# Designing a minibinder against UPF0125 protein PM0166

Target, UPF0125 protein PM0166: MAQIKIEIAYAYPERYYLKKLTVEEGTMIQTAILQSGILQQFTEIDLRENKVGIFSRPAKLTDQLKDGDRIEIYRPLLADPKEIRRKRAEQQAAQAKKK

Starting design, an 86-residue minibinder: SEIEKAYKEYLKDKKKDPHKAAKSFFRKARKILKKHEKKLSKYMKQVFWFVEDLEKPDISGFPEAQLNNAPKFITEQITEFLKAQQ

The predicted pose of the binder on its target:
């Protein structure tokens, strides 16, 4: 398989990290993130909480990478009012059913 | 080790059916990680979730290249983890 060059970016309010990688064509986003070592370097990153994207558009961890792609790891969206309200409603409904 | 055995089986089986071989490997890796779930670091929990994300869904539509590095990477991480437990 052909080798491709990609980037992994992680932006925190006053900090920006960029790493360049060579991976096989078709490698999925999650594999590249794990192989990069970035999760060991930035222990606050949690792929169940942090959303990812390719060139500022949302992406899934199972999406394939193409040459020149930049994976972007975003801050958690815990401050999004729509998401907070939706999650709170889901939690309240789940608790009511269990009780 | 149990994970190295699973990886060697994967290498043999993938010649016939790479997706079935990968699925079988991910299932075995998940079982090993599940046994040690309480001792997994935050990093190793992310490896565990990676295995789950590949084991549960239907991966028959994935290109073989998308799967090629995962079993080797998972084997290395579990092997290192188990050595650290010794």
């Amino acid at each position: 398989m052909a080798q491709i060059k990609i980037e992994i970016a992680y932006a925190y309010p006053e900090r920006y990290y960029l790493k360049k990688l060579t991976v096989e064509e078709g490698t999925m986003i999650q594999t590249a993130i794990l192989q990069s070592g970035i999760l060991q370097q930035f222990t606050e990153i949690d792929l169940r909480e942090n959303k990812v994207g390719i060139f500022s558009r949302p992406a899934k961890l199972t999406d394939q990478l193409k040459d020149g792609d930049r994976i972007e790891i975003y801050r958690p969206l815990l401050a999004d009012p729509k998401e907070i309200r939706r999650k709170r409603a889901e939690q309240q409904a789940a608790q009511a059913k269990k009780k | 080790s149990e994970i190295e055995k699973a990886y060697k089986e994967y290498l043999k089986d993938k010649k016939k059916d790479p997706h079935k071989a990968a699925k079988s490997f991910f299932r075995k890796a998940r079982k090993i990680l599940k046994k040690h779930e309480k001792k997994l670091s935050k990093y190793m929990k992310q490896v565990f979730w990676f295995v789950e994300d590949l084991e549960k869904p239907d991966i028959s539509g994935f290109p073989e290249a998308q799967l090629n590095n995962a079993p080797k990477f998972i084997t290395e991480q579990i092997t290192e983890f188990l050595k650290a437990q010794q």

The target site includes a helical stretch bearing Q30, T31, L34, Q35, L39 and Q40. Nearby are strand residue E24 and loops carrying E25 to M28, F42 to R48 and K60 to Q64. The starting binder meets this surface with helix 3, helix 4 and the loop between them.

All structures and binding effects described here are computed, and none is measured. Each candidate is compared with its parent, the best design up to that point. Mutations are always in the binder.

## 1. F50M

Problem: What happens when methionine replaces F50 in helix 3?

Solution: Predicted binding is essentially unchanged, and the parent stays. F50 lies against target M28, Q30, T31 and L34, whereas M50 keeps to Q30 and L34. Both side chains are large and nonpolar, which suggests that either can serve here in the starting design.

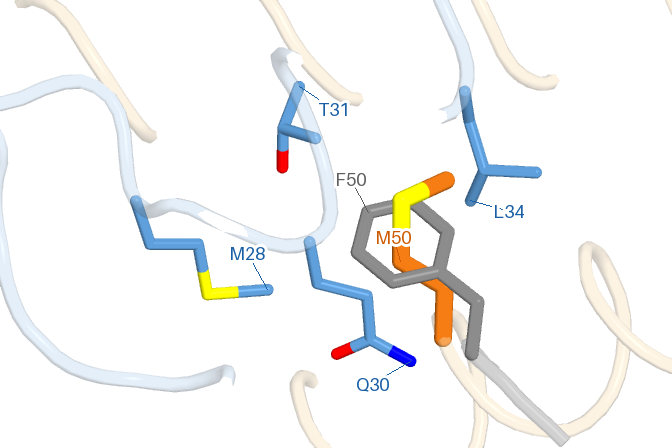
F50M beside target M28, Q30, T31 and L34, with the old side chain gray, the new one orange and the target's residues blue. In every panel, a dashed line is a polar contact in that particular model; the text goes by what most predictions agree on, which may be fewer bonds.

## 2. A65L, Q66V and N69M

Problem: How does the binder fare with A65L, Q66V and N69M, all in helix 4?

Solution: The result is a large predicted loss, and the candidate is dropped. In the parent, A65 touches target M1, Q66 rests on M28 and hydrogen-bonds to the backbone of T62, and N69 grazes E24, T27 and Q35. The candidate has no reliable modelled pose, so its contacts are unknown. Greasy side chains may suit this largely polar area poorly, and valine cannot make glutamine's hydrogen bond, but no single mutation can be blamed.

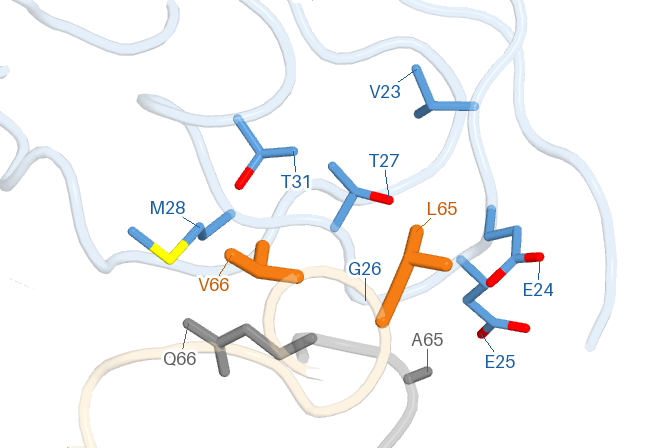
Q66V and A65L, laid onto the parent's pose, with target V23 to M28 and T31.

## 3. W49Y

Problem: What does exchanging tryptophan for tyrosine at position 49 of helix 3 do?

Solution: W49Y is predicted to stabilize the complex and is carried forward. W49 spans target D46 and R48, while Y49 rests on R48 alone. Binder Q46 also trades its hydrogen bond to the backbone of target I45 for one to target D46. The smaller ring may preserve the favorable pairing of an aromatic with arginine while letting its neighbors settle differently.

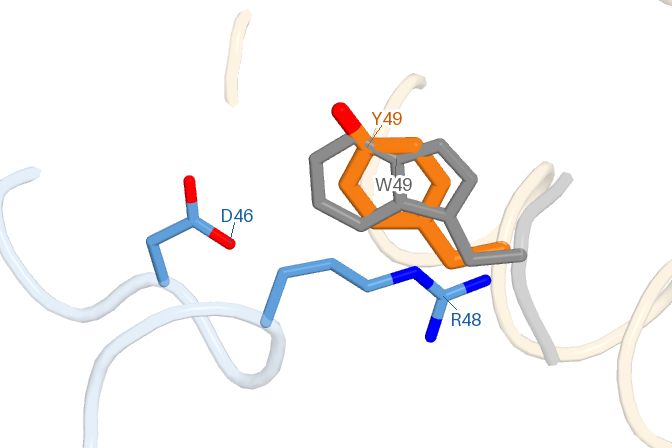
W49Y with target D46 and R48.

## 4. K42Y, F50M and P63Q

Problem: What follows from combining K42Y and F50M in helix 3 with P63Q in the loop?

Solution: Together they give a predicted gain, and this candidate becomes the parent. K42 only brushes target T43, but Y42 lies against L39, T43 and I45 and hydrogen-bonds to the I45 backbone. M50 covers Q30, T31 and L34, as F50 does in the parent, and Q63 has less contact with target Q64 than the proline has.

Elsewhere, binder Y43 moves from target L39 to L34, bonding to its backbone, binder F73 reaches T31, and binder Q46 loses its bond to D46. Tyrosine's ring and hydroxyl look well matched to the mixed surface at position 42, though the credit belongs to the set.

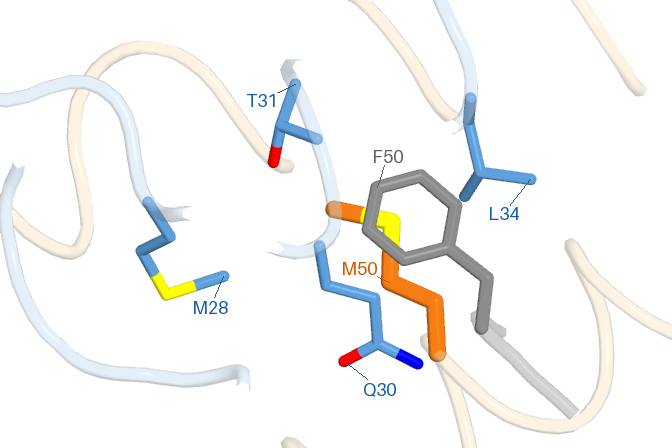
F50M with target M28, Q30, T31 and L34.

## 5. N69Y

Problem: How does N69Y, in helix 4, affect the complex?

Solution: It brings a predicted loss and is not kept. In this parent, N69 hydrogen-bonds to target E24 and T27. Y69 instead leans on T31 and bonds to Q35. The short amide seems to fit its polar partners better than the long aromatic side chain fits its new ones.

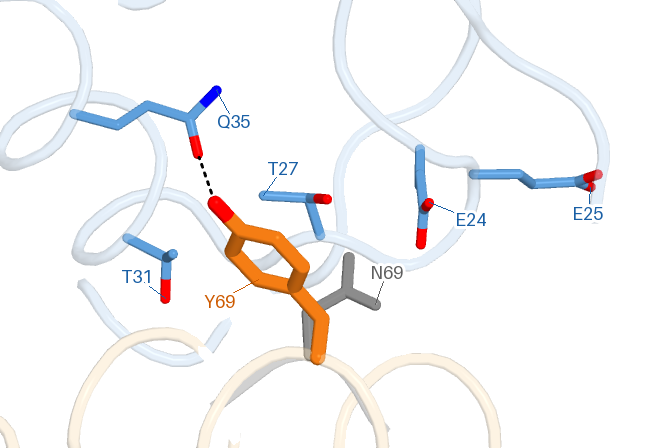
N69Y with target E24, E25, T27, T31 and Q35.

## 6. M50F

Problem: What if position 50 returns to phenylalanine?

Solution: M50F is predicted to destabilize the complex, so methionine stays. F50 keeps the contacts with target Q30, T31 and L34 and adds M28, so the contacts alone do not explain the result. Since the two residues are about equal in candidate 1, the preference appears to depend on the rest of the binder. Flexible methionine may adapt better to the altered interface.

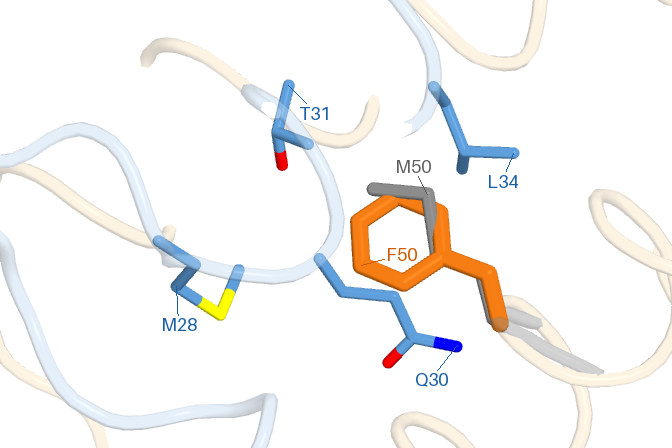
M50F, with the parent laid onto the new pose, beside target M28, Q30, T31 and L34.

## 7. A65E

Problem: What is the effect of A65E, which adds a negative charge to helix 4?

Solution: There is no appreciable predicted change, and alanine is retained. A65 only skims target G26 and Q64, and E65 only skims E25 and G26. The position probably lies at the rim, where the charge can stay in water.

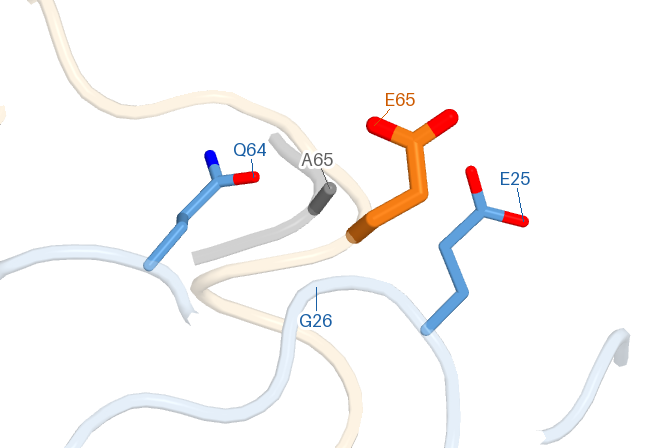
A65E with target E25, G26 and Q64.

## 8. Y43R, F62Y and F73I

Problem: How do Y43R in helix 3, F62Y in the loop and F73I in helix 4 perform together?

Solution: They are predicted to destabilize the complex severely, and the parent stands. Y43 lies on target L34 and Q40 and bonds to the L34 backbone, whereas R43 lies on L39 and Q40 without that bond. I73 keeps F73's contacts with T31 and Q35 but misses L34. Position 62 touches target T62 with either ring.

Binder Q46 regains its bond to target D46, but binder Y42 leaves L39, and hydrogen bonds from binder Y49 to R48 and binder D53 to Q30 disappear. Withdrawing both aromatic rings from the hydrophobic L34 is a plausible cause, although neither change is tested alone.

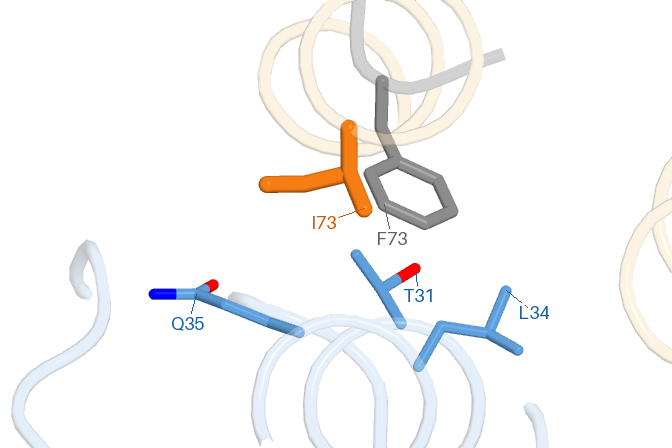
F73I with target T31, L34 and Q35.

## 9. E52N and L54H

Problem: What comes of making E52N and L54H in helix 3?

Solution: A large predicted loss rules this candidate out. In the parent, E52 forms a salt bridge with target R48, and L54 sits against M28. No trustworthy pose emerges for the candidate. Neutral asparagine cannot supply the charge pairing, and histidine is a more polar neighbor for methionine, so either or both could be responsible.

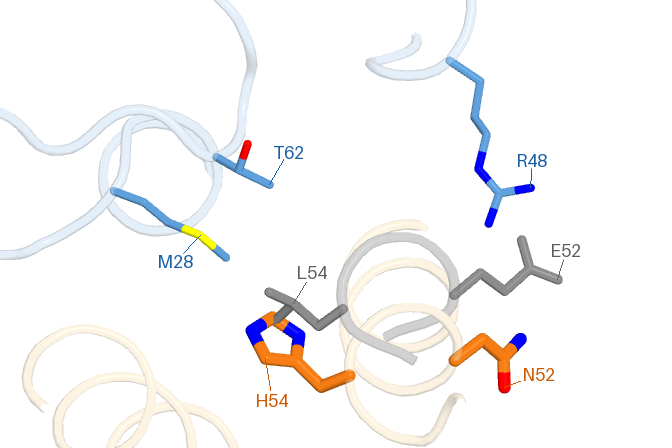
L54H and E52N with target M28, R48 and T62.

## 10. Y42L, Y49I and N69K

Problem: What do Y42L and Y49I in helix 3 do alongside N69K in helix 4?

Solution: The predicted loss is large, and none is kept. The parent's Y42 covers target L39, T43 and I45, its Y49 rests on R48, and its N69 bonds to E24 and T27. The candidate cannot be placed with confidence. Leucine and isoleucine lack tyrosine's flat ring and hydroxyl, and lysine may be too long for asparagine's place despite the acidic E24 nearby. These effects cannot be separated.

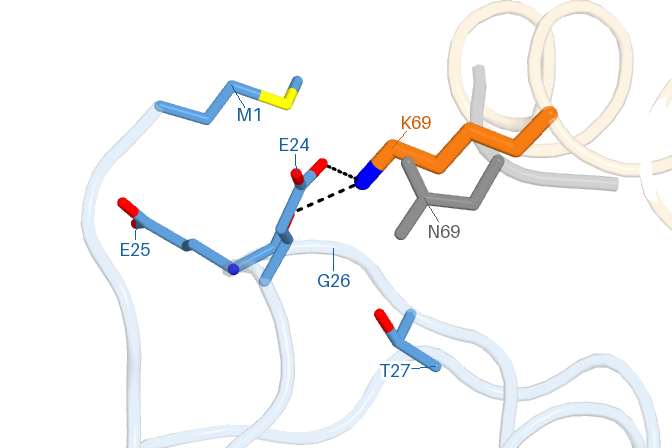
N69K with target M1, E24, E25, G26 and T27.

## 11. Y42K, Y49W and M50F

Problem: What happens when Y42K, Y49W and M50F restore the starting helix 3?

Solution: The complex is predicted to be destabilized, so the parent remains. K42 bonds to the backbone of target T43 and touches D46, giving up tyrosine's hold on L39 and I45. W49 still lies on R48 but loses the backbone hydrogen bond to it, and F50 adds M28. Binder Y43 slips from L34 back to L39, binder Q46 bonds to the I45 backbone again, and binder E52 loses its salt bridge. The outcome agrees with candidates 3 and 6, which individually favor Y49 and M50.

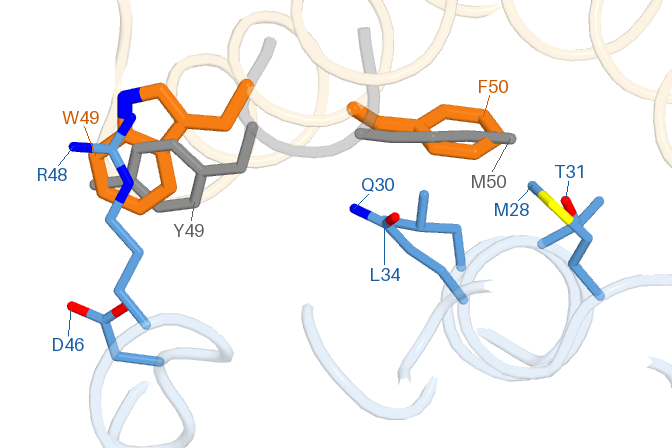
M50F and Y49W with target M28, Q30, T31, L34, D46 and R48.

## 12. Y42A, Q46R and F73L

Problem: How does the design respond to Y42A and Q46R in helix 3 plus F73L in helix 4?

Solution: It suffers a large predicted loss and the mutations are discarded. In the parent, Y42 and Q46 both touch target L39 and bond to the backbone at I45 and L47 respectively, while F73 covers T31, L34 and Q35. The candidate's pose is too uncertain to read. Shrinking two aromatics probably removes packing, and arginine could be repelled by target R48, but the share of each is unknown.

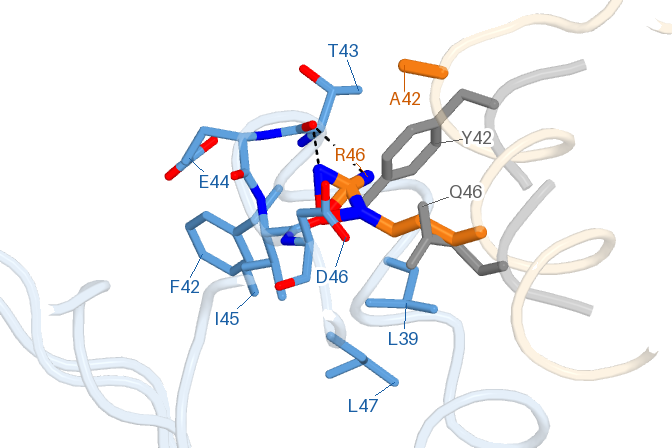
Q46R and Y42A with target L39 and F42 to L47.

## 13. P57E and Q66T

Problem: What results from P57E in the loop and Q66T in helix 4?

Solution: The pair yields a predicted gain and enters the parent. P57 has no lasting target contact, whereas E57 forms a salt bridge with K60. Q66 bonds to the backbone of target T62 and touches Q64, while the shorter T66 nestles against G26 and Q64, bonding to the G26 backbone and to Q64.

The backbone of binder Q63 also bonds to target Q64. Meanwhile, binder Y43 loses its bond to L34, binder M50 leaves T31, and binder F62 leaves T62. The charge pair and the new hydrogen bonds apparently outweigh these costs, though either mutation could dominate.

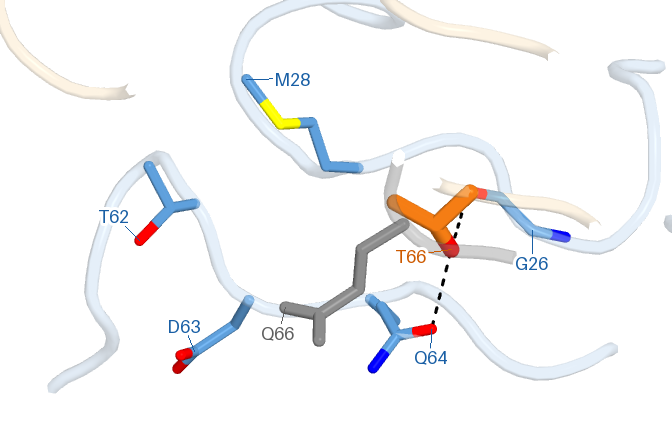
Q66T with target G26, M28, T62, D63 and Q64.

## 14. K8E, D13E and Q63P

Problem: What do K8E and D13E in helix 1 do together with Q63P in the loop?

Solution: They are predicted to stabilize the complex, and all are carried forward. Positions 8 and 13 make no persistent target contact before or after. P63 packs against target Q64 in place of Q63's backbone hydrogen bond. Binder Y43 recovers its bond to the L34 backbone, and binder T66 gains M28 while losing its bond to Q64. Proline may stiffen the loop, and the glutamates may act through overall charge or helix stability, but the contacts do not settle the cause.

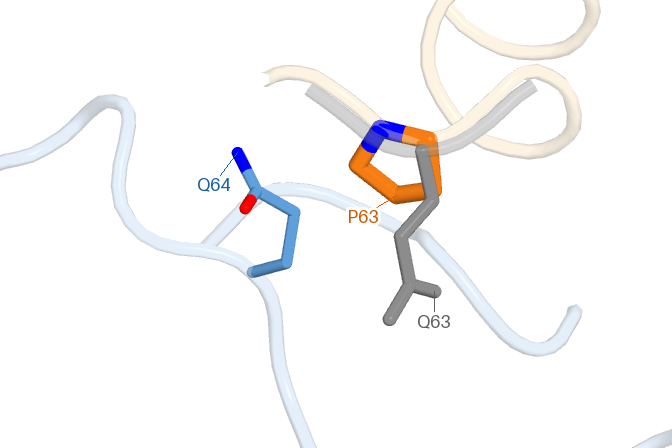
Q63P with target Q64.

## 15. Y42K, L54F and T66Q

Problem: What is the outcome of Y42K and L54F in helix 3 with T66Q in helix 4?

Solution: A large predicted loss leaves the parent in place. Y42 packs against target L39, T43 and I45 and bonds to the backbones of F42 and I45, whereas K42 merely grazes T43 to D46. F54 gives up leucine's contact with M28 and only brushes Q30 and T31. Q66 keeps M28 but loses Q64 and the bond to G26.

Binder F62 picks up target M28 and T62, but binder Y43 loses its bond to L34, V47 leaves L34, and M50 leaves M28. The interface seems to loosen in several places at once.

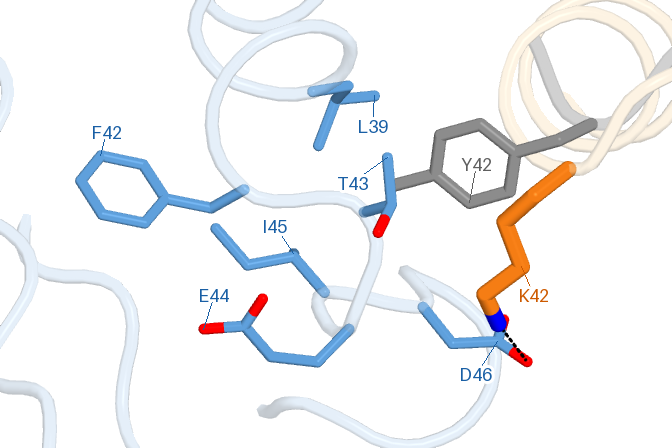
Y42K with target L39 and F42 to D46.

## 16. F62W

Problem: What does the larger ring of F62W do in the loop?

Solution: F62W is predicted to destabilize the complex and is not adopted. F62 lightly touches target M28, T62 and Q64. W62 packs on T62, and binder E57 gains a hydrogen bond to that residue, but binder T66 loses M28. The extra bulk may disturb a more useful neighboring contact.

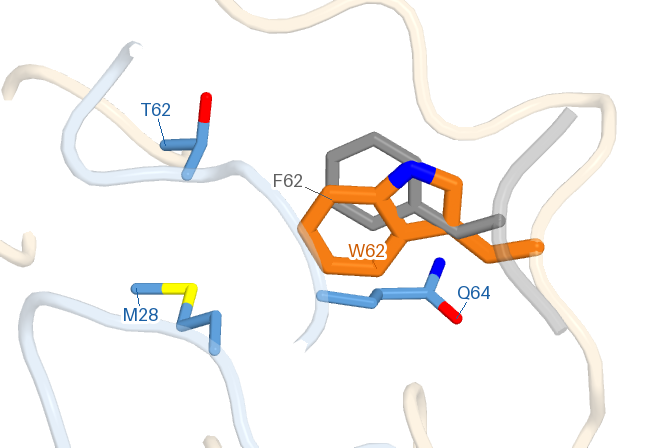
F62W with target M28, T62 and Q64.

## The best design

Candidate 14 is the best overall, with a large predicted gain over the start and a confidently modelled interface. It carries K8E, D13E, K42Y, W49Y, F50M, P57E and Q66T.

Its sequence is: SEIEKAYEEYLKEKKKDPHKAAKSFFRKARKILKKHEKKLSYYMKQVFYMVEDLEKEDISGFPEATLNNAPKFITEQITEFLKAQQ

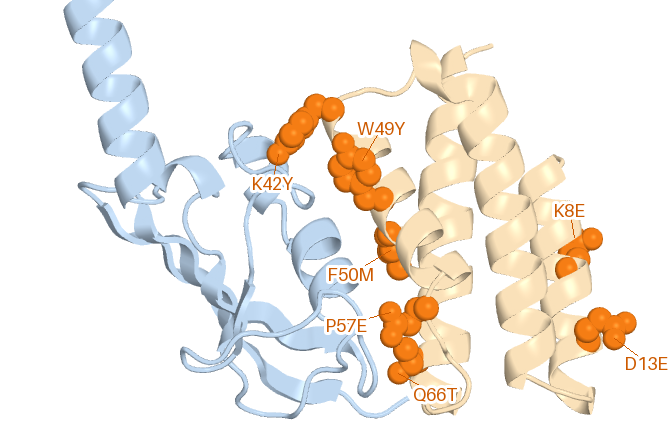
The final complex, with the target pale blue, the binder pale orange and side chains that differ from the start as orange spheres.

## What this target wants

The predictions favor nonpolar cover over target M28, L34 and L39. Binder Y43, V47, M50 and F73 surround L34, while M50 and L54 meet M28. Tyrosine suits position 42, where it both packs on L39 and bonds to the target's loop backbone, with binder Q46 bonding to the same loop.

Around this core, they favor matched polar partners: binder Y49 and the acidic E52 and D53 at target R48, E57 at K60, a small hydroxyl-bearing T66 at the G26 backbone, and the short amide of N69 at E24. Position 65 tolerates alanine or glutamate.

Single mutations argue against tryptophan at 49 or 62, tyrosine at 69 and, once the interface has changed, phenylalanine at 50. Combined mutations warn, less specifically, against removing the aromatics at 42, 43 and 73, making helix 4's polar contacts greasy, or replacing E52 and L54. A side chain that touches more of this target does not necessarily improve predicted binding.